Q: The target is a cupin fold metalloprotein of the WbuC family, from a Gammaproteobacteria bacterium.

Target sequence: MRIPAPDRAAGRLSPRCSQASGPGCRLTGCGVKLLSRTLLDELVAKAAASPRARAHHNLHAGPEDPVQRFVVVARANSYFRPHCHAARSELAVIVRGRFDVLTFDAAGRVTARYGVGDGTGAIAYETPPATWHTLVPGPEGGAFLEIKEGPYDPATSSEFAAWAPAEGHAAVPGFLEWLRRAQPGDTPPG

Starting minibinder: MISKEENKLESAIYDIAEYRGPYLTKEERKEIVKILEEIKKEVKSDPLKYAIDVLKNELKLFPI

Predicted complex (target, then binder):
Amino acid sequence: MRIPAPDRAAGRLSPRCSQASGPGCRLTGCGVKLLSRTLLDELVAKAAASPRARAHHNLHAGPEDPVQRFVVVARANSYFRPHCHAARSELAVIVRGRFDVLTFDAAGRVTARYGVGDGTGAIAYETPPATWHTLVPGPEGGAFLEIKEGPYDPATSSEFAAWAPAEGHAAVPGFLEWLRRAQPGDTPPG
Amino acid sequence: MISKEENKLESAIYDIAEYRGPYLTKEERKEIVKILEEIKKEVKSDPLKYAIDVLKNELKLFPI
Repeated sequence: MRIPAPDRAAGRLSPRCSQASGPGCRLTGCGVKLLSRTLLDELVAKAAASPRARAHHNLHAGPEDPVQRFVVVARANSYFRPHCHAARSELAVIVRGRFDVLTFDAAGRVTARYGVGDGTGAIAYETPPATWHTLVPGPEGGAFLEIKEGPYDPATSSEFAAWAPAEGHAAVPGFLEWLRRAQPGDTPPG
Repeated sequence: MISKEENKLESAIYDIAEYRGPYLTKEERKEIVKILEEIKKEVKSDPLKYAIDVLKNELKLFPI
């Protein structure tokens, strides 16, 4: 992933676009940015090397950007820990493959399951604030573009579900298998 | 249960991996990787070891 905001910029008001770089700069924040198939293929390779089995690429210039925009490529075994954003919605557009979106009540009972992407008839989804949810990648993995309100604020960014294992915990493989099959009304294992 | 200090460290690791790391300089990345290698030697929590590995992997990759 290349990183933004290097050197000189033209004198327009768009400070991230114009301030971030001069003509020879390769850092993010310069010019038109493309979410290309080449970028997605590079992220597939990064995902294969990642302990998380996924990789992201930020289109926004930094954590202070008022609109956070990033692409995620995930393999089928990537575990998105169930979480909630108290004050902010999240929009995700599926650009490759399929994901299932699960929502939960505060105790972890599944309240809904939605397919989004290939074969589902849905292209994107948005979670409202204060919604416990996760994504489950389909068997071929996938990719999505996420857009959410910034700036990044670690004090209010996410709350992870106490009933779901932390990433890296030995319980994760079995929990992910449950997520793949879980239907409304089901409660989390153990 | 993870201790309060381990929770703070885990949170800081994911903050860097997801939100701040993409914007660090090459020199900053190298310094953080060295610190993570030393910290990992003393960590016993599997989720915290995993978080360290996630961040090390992220910091060793160059921007696309």

All structures and binding outcomes here are computed, not measured.

How does Y23Q, written Y23→Q, stack up against the start when combined as Y23→Q + D53→E + I64→L? Binder Y23 hydrogen-bonds to target N58 and H60 and lies along A61, G62 and P63. Binder D53 and I64 graze target P51 and E42, respectively.

A: Behind it in predicted binding, so the start remains the reference, the design each step builds on. The binder shifts, Q23 bonds only to the target's A61 backbone, and the other new residues make no lasting contact. Losing the tyrosine's broad grip is a likely cause.

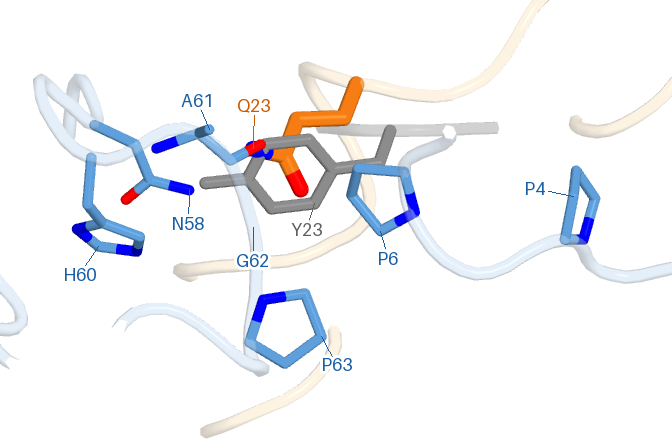
Y23→Q near target N58, H60, A61 and P63, with the old side chain gray, the new one orange and target residues blue. Each close-up shows one of several predicted models, with close polar atoms joined by dashes; a bond that most other predictions lack is treated as absent in the text.

Q: What happens with Y14→M + D15→P + Y19→N + P63→S? Binder Y14 rests on target R52, binder D15 and Y19 hydrogen-bond to target Y152 and K148, and the binder's P63 skims target K46.

A: Predicted binding drops sharply. No reliable pose emerges, so contacts cannot explain it, though a proline inside helix 1 could disrupt the fold.

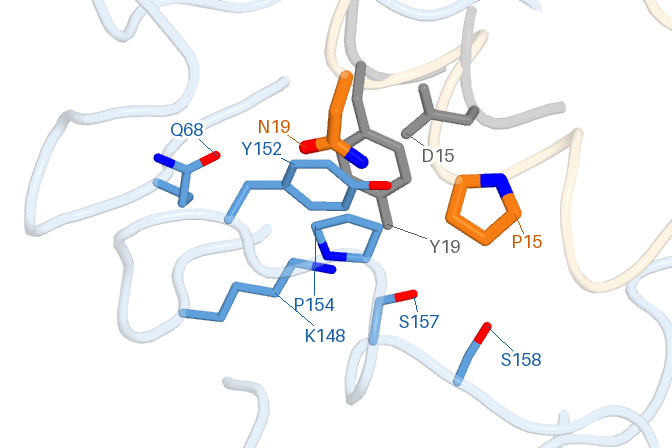
Y19→N and D15→P near target Q68, K148 and Y152.

Q: Is N57→F predicted to strengthen or weaken binding? Binder N57, in helix 3, leans on target P51.

A: Predicted to strengthen it, and this becomes the reference. The ring covers target K46, A49, S50 and P51, and binder E58 gains a salt bridge to target K46. The larger, nonpolar side chain probably buries surface that asparagine leaves open.

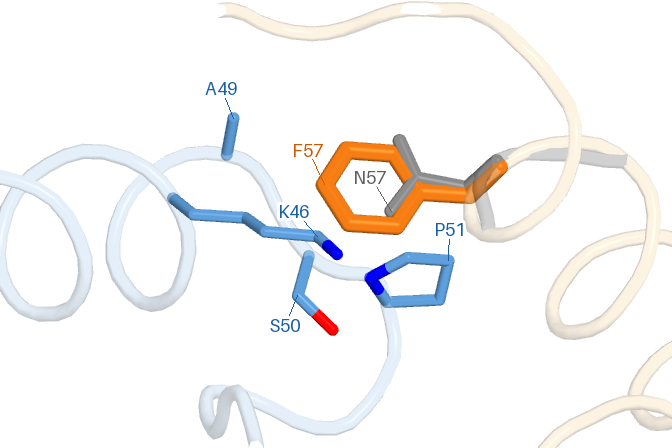
N57→F near target K46, A49, S50 and P51.

Q: How does E18→D + Y23→R + Y50→L compare? Binder E18 forms a salt bridge with target R52, binder Y23 holds the target's N58–P63 stretch, and binder Y50 hydrogen-bonds to the target's P51 backbone.

A: It trails the reference in modelled binding. Binder R23 pairs with target E64, but the R52 bridge and both tyrosines' hydrogen bonds vanish. Aspartate may be too short to reach R52, though any of the swaps could contribute.

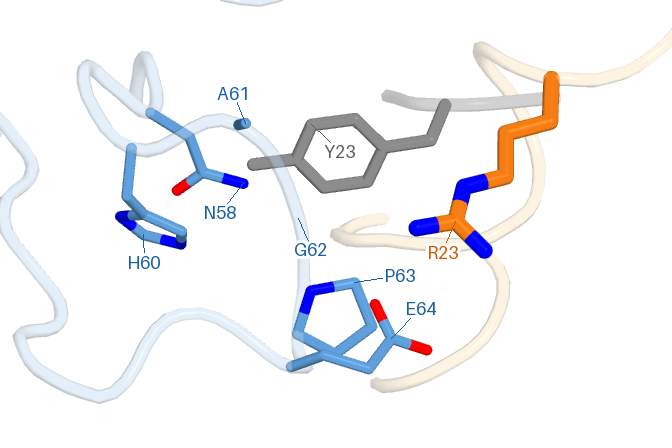
Y23→R near target N58, H60, P63 and E64.

Q: What does E10→G + E18→N + Y23→R do? Binder E10 only brushes target A166, while binder E18 and Y23 hold target R52 and the N58–P63 stretch.

A: Computed binding falls steeply. The pose moves: binder N18 meets target H56 and N58 with no salt bridge, R23 hardly reaches the target, and G10 is out of contact. The lost charge, the lost ring and a helix-loosening glycine may all matter.

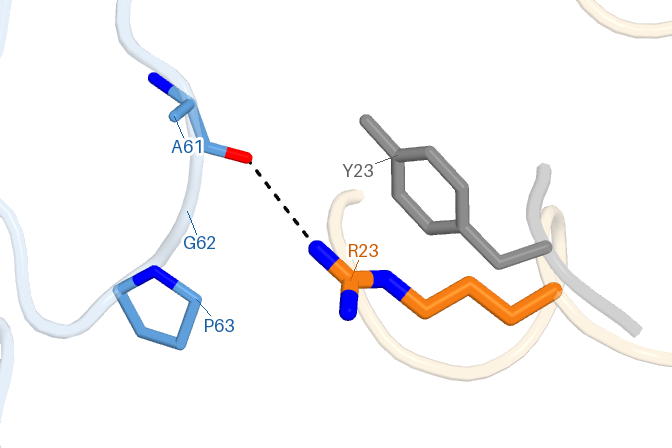
Y23→R near target A61, G62 and P63, with the old binder overlaid on the new pose.

Q: Should D15→F + Y19→W + R20→M + D46→H strengthen or weaken binding? The first three binder residues all lie against target Y152, and binder D46 grazes target G168.

A: It is predicted to weaken it greatly. Binder F15 and W19 move over to target P63, M20 loses contact, and H46 stays marginal. Binder E18 and Y23 lose their bonds to target R52 and N58, suggesting that the bulkier rings displace helix 1.

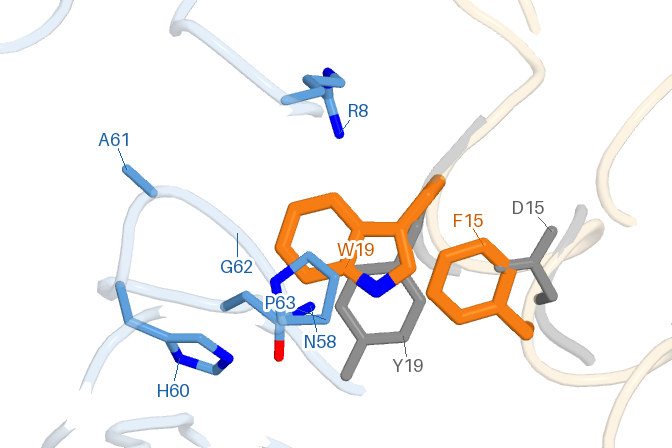
Y19→W and D15→F near target R8, N58, H60 and P63, with the old binder overlaid on the new pose.

Q: Where does N7→D stand against the reference? Binder N7, in helix 1, has no regular partner on the target.

A: Roughly level in predicted binding, so it is not kept. Aspartate finds no partner either, which probably explains the indifference.

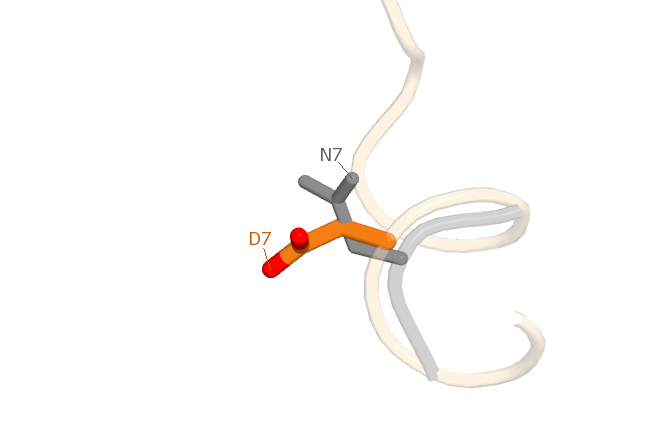
N7→D, with no target residue near enough to draw.

Q: What happens with P22→S? Binder P22, in helix 1, lightly touches target H56 and N58.

A: Predicted binding decreases. Serine makes no lasting contact, and hydrogen bonds disappear from binder Y19 to target K148 and from binder Y23 to target N58 and H60. Proline may serve mainly to position its neighbors.

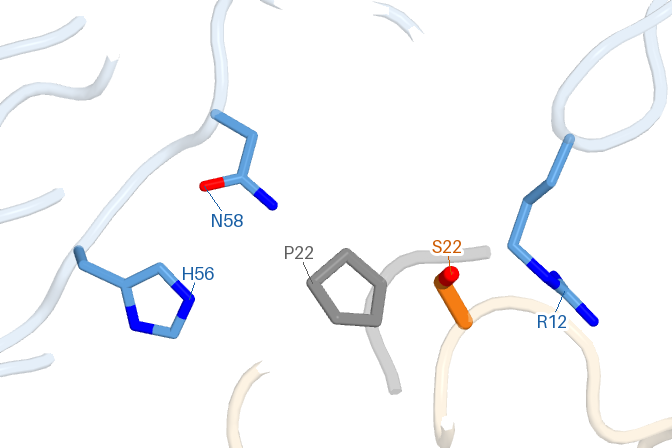
P22→S near target R12, H56 and N58.

Q: Is N7→D + Y14→F + Y19→N expected to strengthen or weaken binding? Binder N7 is unpaired, Y14 rests on target R52, and binder Y19 engages target K148 and Y152.

A: Expected to strengthen it, and all three swaps enter the reference. Binder D7 now bridges to target R81, binder F14 contacts target R52 and E167, and binder N19 keeps target Y152 but releases K148. Binder I2 and S11 also reach target A166 and F160. Since N7→D alone changes little, the other swaps may help seat helix 1.

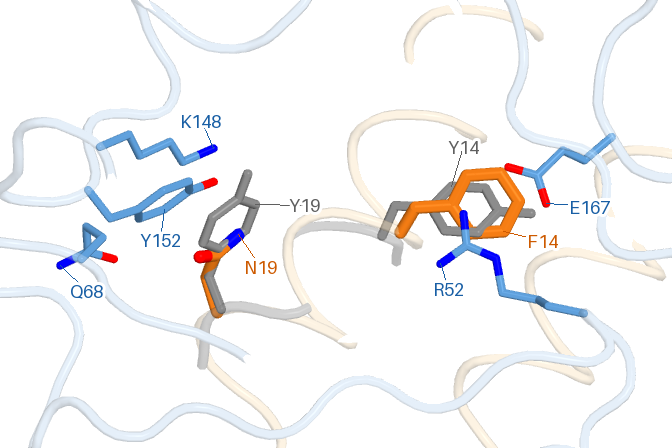
Y19→N and Y14→F near target R52, K148, Y152 and E167.

Q: How does P22→Y + Y50→L + F57→L + L61→Q stack up? Binder P22 skims target P23 and N58, binder Y50 and F57 flank target P51, and binder L61 is free.

A: Behind the reference in computed binding. Binder Y22 and Q61 reach target N58 and K46, but binder L57 retains only target S50, and L50 cannot replace the tyrosine's hydrogen bond. Binder Y23 also loses its bond to target N58. Thinner coverage around target P51 is one plausible cause.

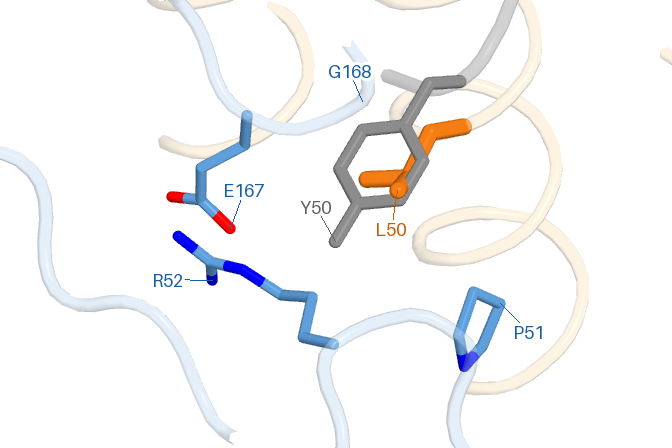
Y50→L near target P51, R52, E167 and G168.

Q: What does R20→L do to binding? Binder R20, in helix 1, lies against target P63 and Y152.

A: Predicted binding stays put, as does the reference. Leucine retains the contact with target P63, so the positive charge seems dispensable.

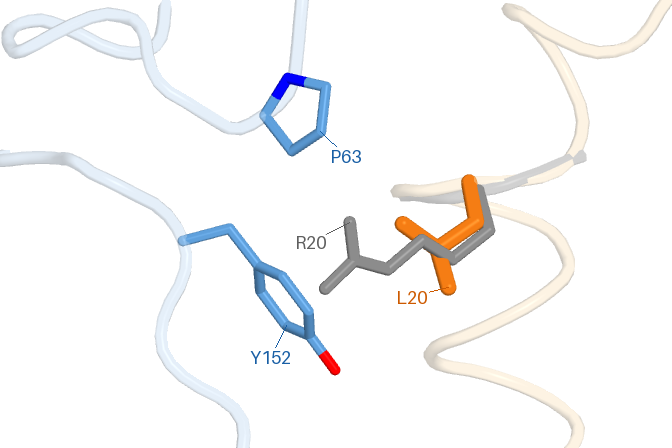
R20→L near target P63 and Y152.

Q: Would D15→G + R20→L + Y50→F + L61→T strengthen or weaken binding? Binder D15 and Y50 hydrogen-bond to target Y152 and the P51 backbone. Binder R20 touches target P63 and Y152, and binder L61 sits unengaged in a loop.

A: It is predicted to strengthen it, making this the reference. Both hydrogen bonds go, yet binder F50 still covers target P51, R52, E167 and G168. Binder L20 spans target P63 and Y152, binder G15 just brushes Y152, and binder T61 reaches target K46. The ring at 50 seems to matter more than its hydroxyl, though no single swap can take the credit.

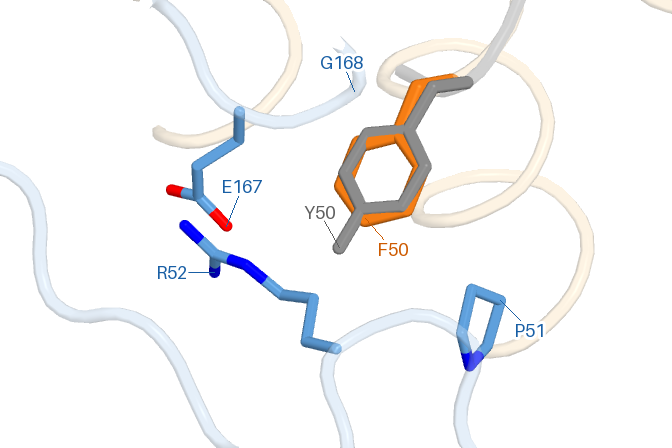
Y50→F near target P51, R52, E167 and G168.

Q: How does S11→N compare? Binder S11, in helix 1, sits against target F160.

A: About level in modelled binding, and it is not carried forward. Asparagine makes the same contact, so either small polar residue appears to fit.

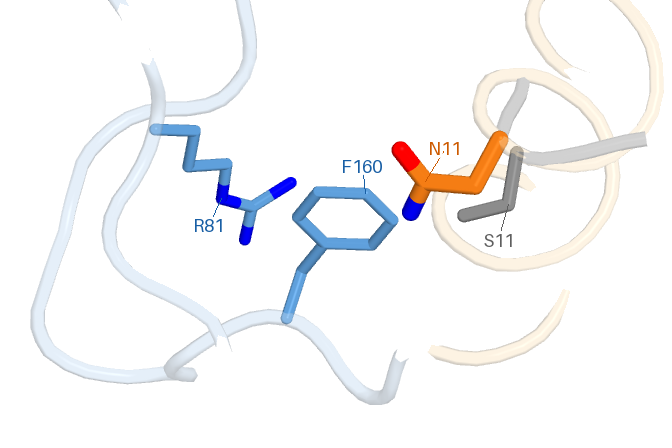
S11→N near target R81 and F160.

Q: What happens with E10→K + N19→M + F50→E + F57→L? Binder E10 now pairs with target R81, binder N19 touches target Y152, and the two phenylalanines flank target P51.

A: Predicted binding decreases greatly, with no trustworthy pose to inspect. Lysine could repel target R81, and glutamate would put a negative charge beside target E167, but these are only inferences.

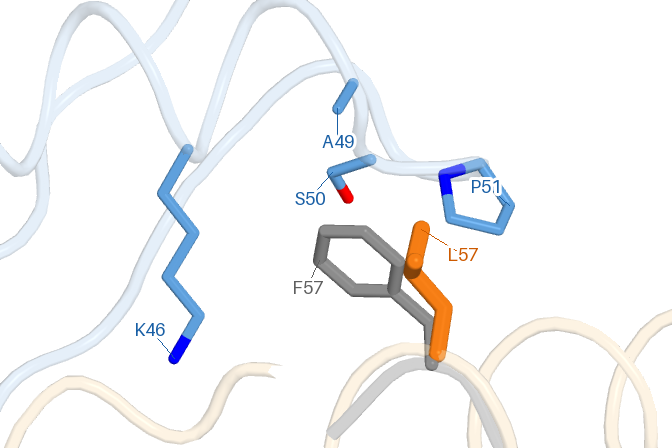
F57→L near target K46, A49, S50 and P51, with the variant overlaid on the earlier design's pose.

Q: Is K4→P + D46→E + F62→T predicted to strengthen or weaken binding? Binder K4 and F62 lack stable partners, and D46 grazes target G168.

A: Neither; predicted binding is about the same, and the reference stands. Binder P4 and E46 remain peripheral. Binder T62 hydrogen-bonds to target K46, perhaps offsetting the packing that binder Y23 and I64 lose with target N58 and L39.

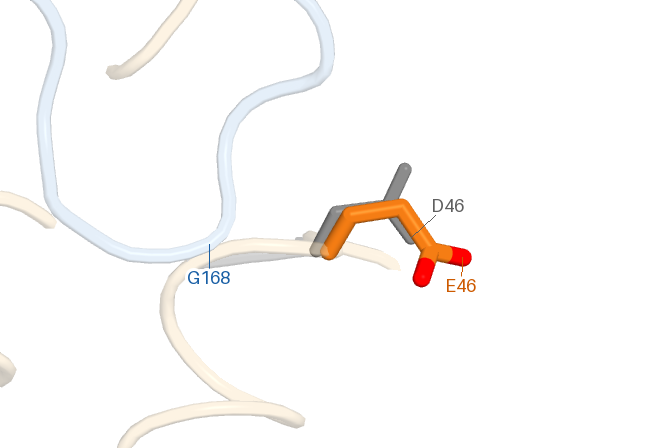
D46→E near target G168.

Q: Where does E10→R + E18→F + E28→F + V54→N land? Binder E10 and E18 bridge to target R81 and R52. Binder E28, in helix 2, is out of contact, and V54 nestles against target P51 and R52.

A: Behind the reference in predicted binding. Binder F18 contacts target H56, F70 and V72, but both bridges disappear, and binder R10 sits near the likewise positive R81. Binder F28 stays free, and N54 loses target P51. Poorer charge pairing may outweigh the added packing.

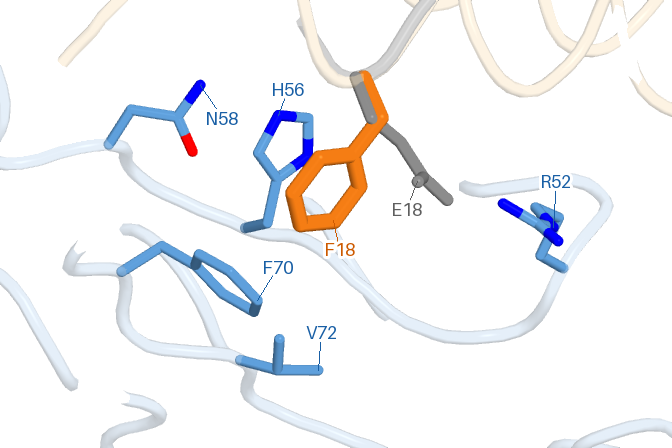
E18→F near target R52, H56, N58, F70 and V72.

Q: What does D7→Q + P47→H + F50→Y do? Binder D7 pairs with target R81, binder P47 rests on target A166 and H169, and binder F50 covers target P51, R52, E167 and G168.

A: Computed binding decreases. Binder Y50 regains its bond to the target's P51 backbone but loses R52. Binder Q7 gives up the salt bridge, and H47 loses target H169. Binder S11 and V54 also leave target F160 and P51. The restored bond apparently cannot cover these losses.

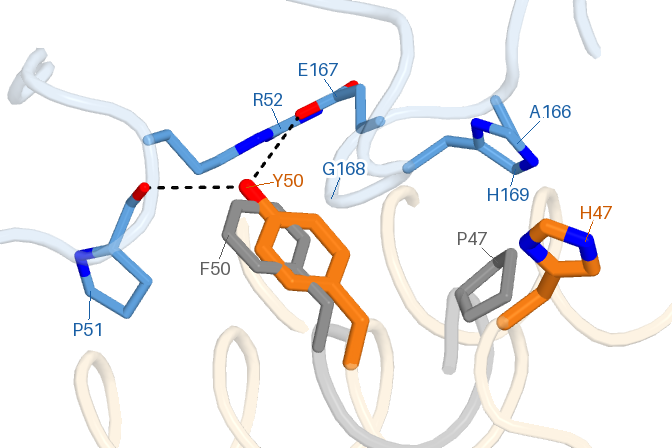
F50→Y and P47→H near target P51, R52, A166 and H169.

Q: Which design comes out best overall?

A: The one carrying N57→F, then N7→D + Y14→F + Y19→N, then D15→G + R20→L + Y50→F + L61→T. Its predicted binding is far better than the start's, and its interface is modelled with confidence.

Final sequence: MISKEEDKLESAIFGIAENLGPYLTKEERKEIVKILEEIKKEVKSDPLKFAIDVLKFELKTFPI

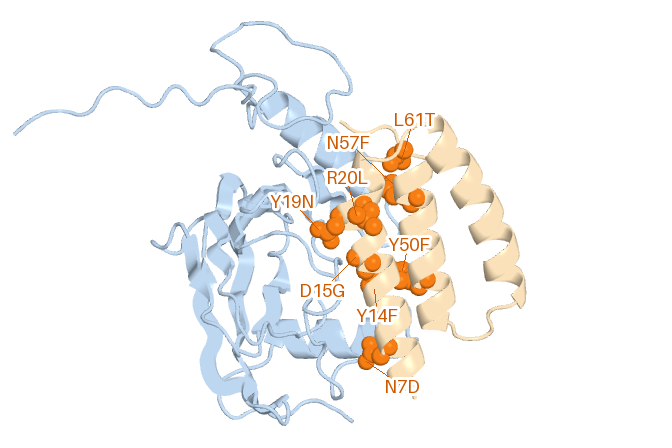
The whole final complex, with the target pale blue, the binder pale orange and side chains that differ from the start as orange spheres.

Q: What does this target want from a binder?

A: On helix 3, the predictions favor nonpolar coverage around target P51 and R52: aromatic rings at binder 50 and 57, with valine at 54. Phenylalanine at 57 is the only gain traced to a single swap. Binder P47 extends this surface to target A166 and H169, while binder E58 and T61 meet target K46.

On helix 1, they favor acidic residues at 7 and 10 facing target R81, and glutamate at 18 and phenylalanine at 14 facing target R52. Binder Y23 supplies both a ring and hydrogen bonds to the target's N58–P63 stretch, apparently supported by binder P22. Binder 11 accepts serine or asparagine, and 20 accepts arginine or leucine.

The predictions disfavor serine at binder 22. They also argue against replacing binder E18 or Y23, putting positive charge at 10, placing proline or a bulky ring at 15, and removing the rings at 50 and 57, though these warnings all come from combined swaps and are less certain.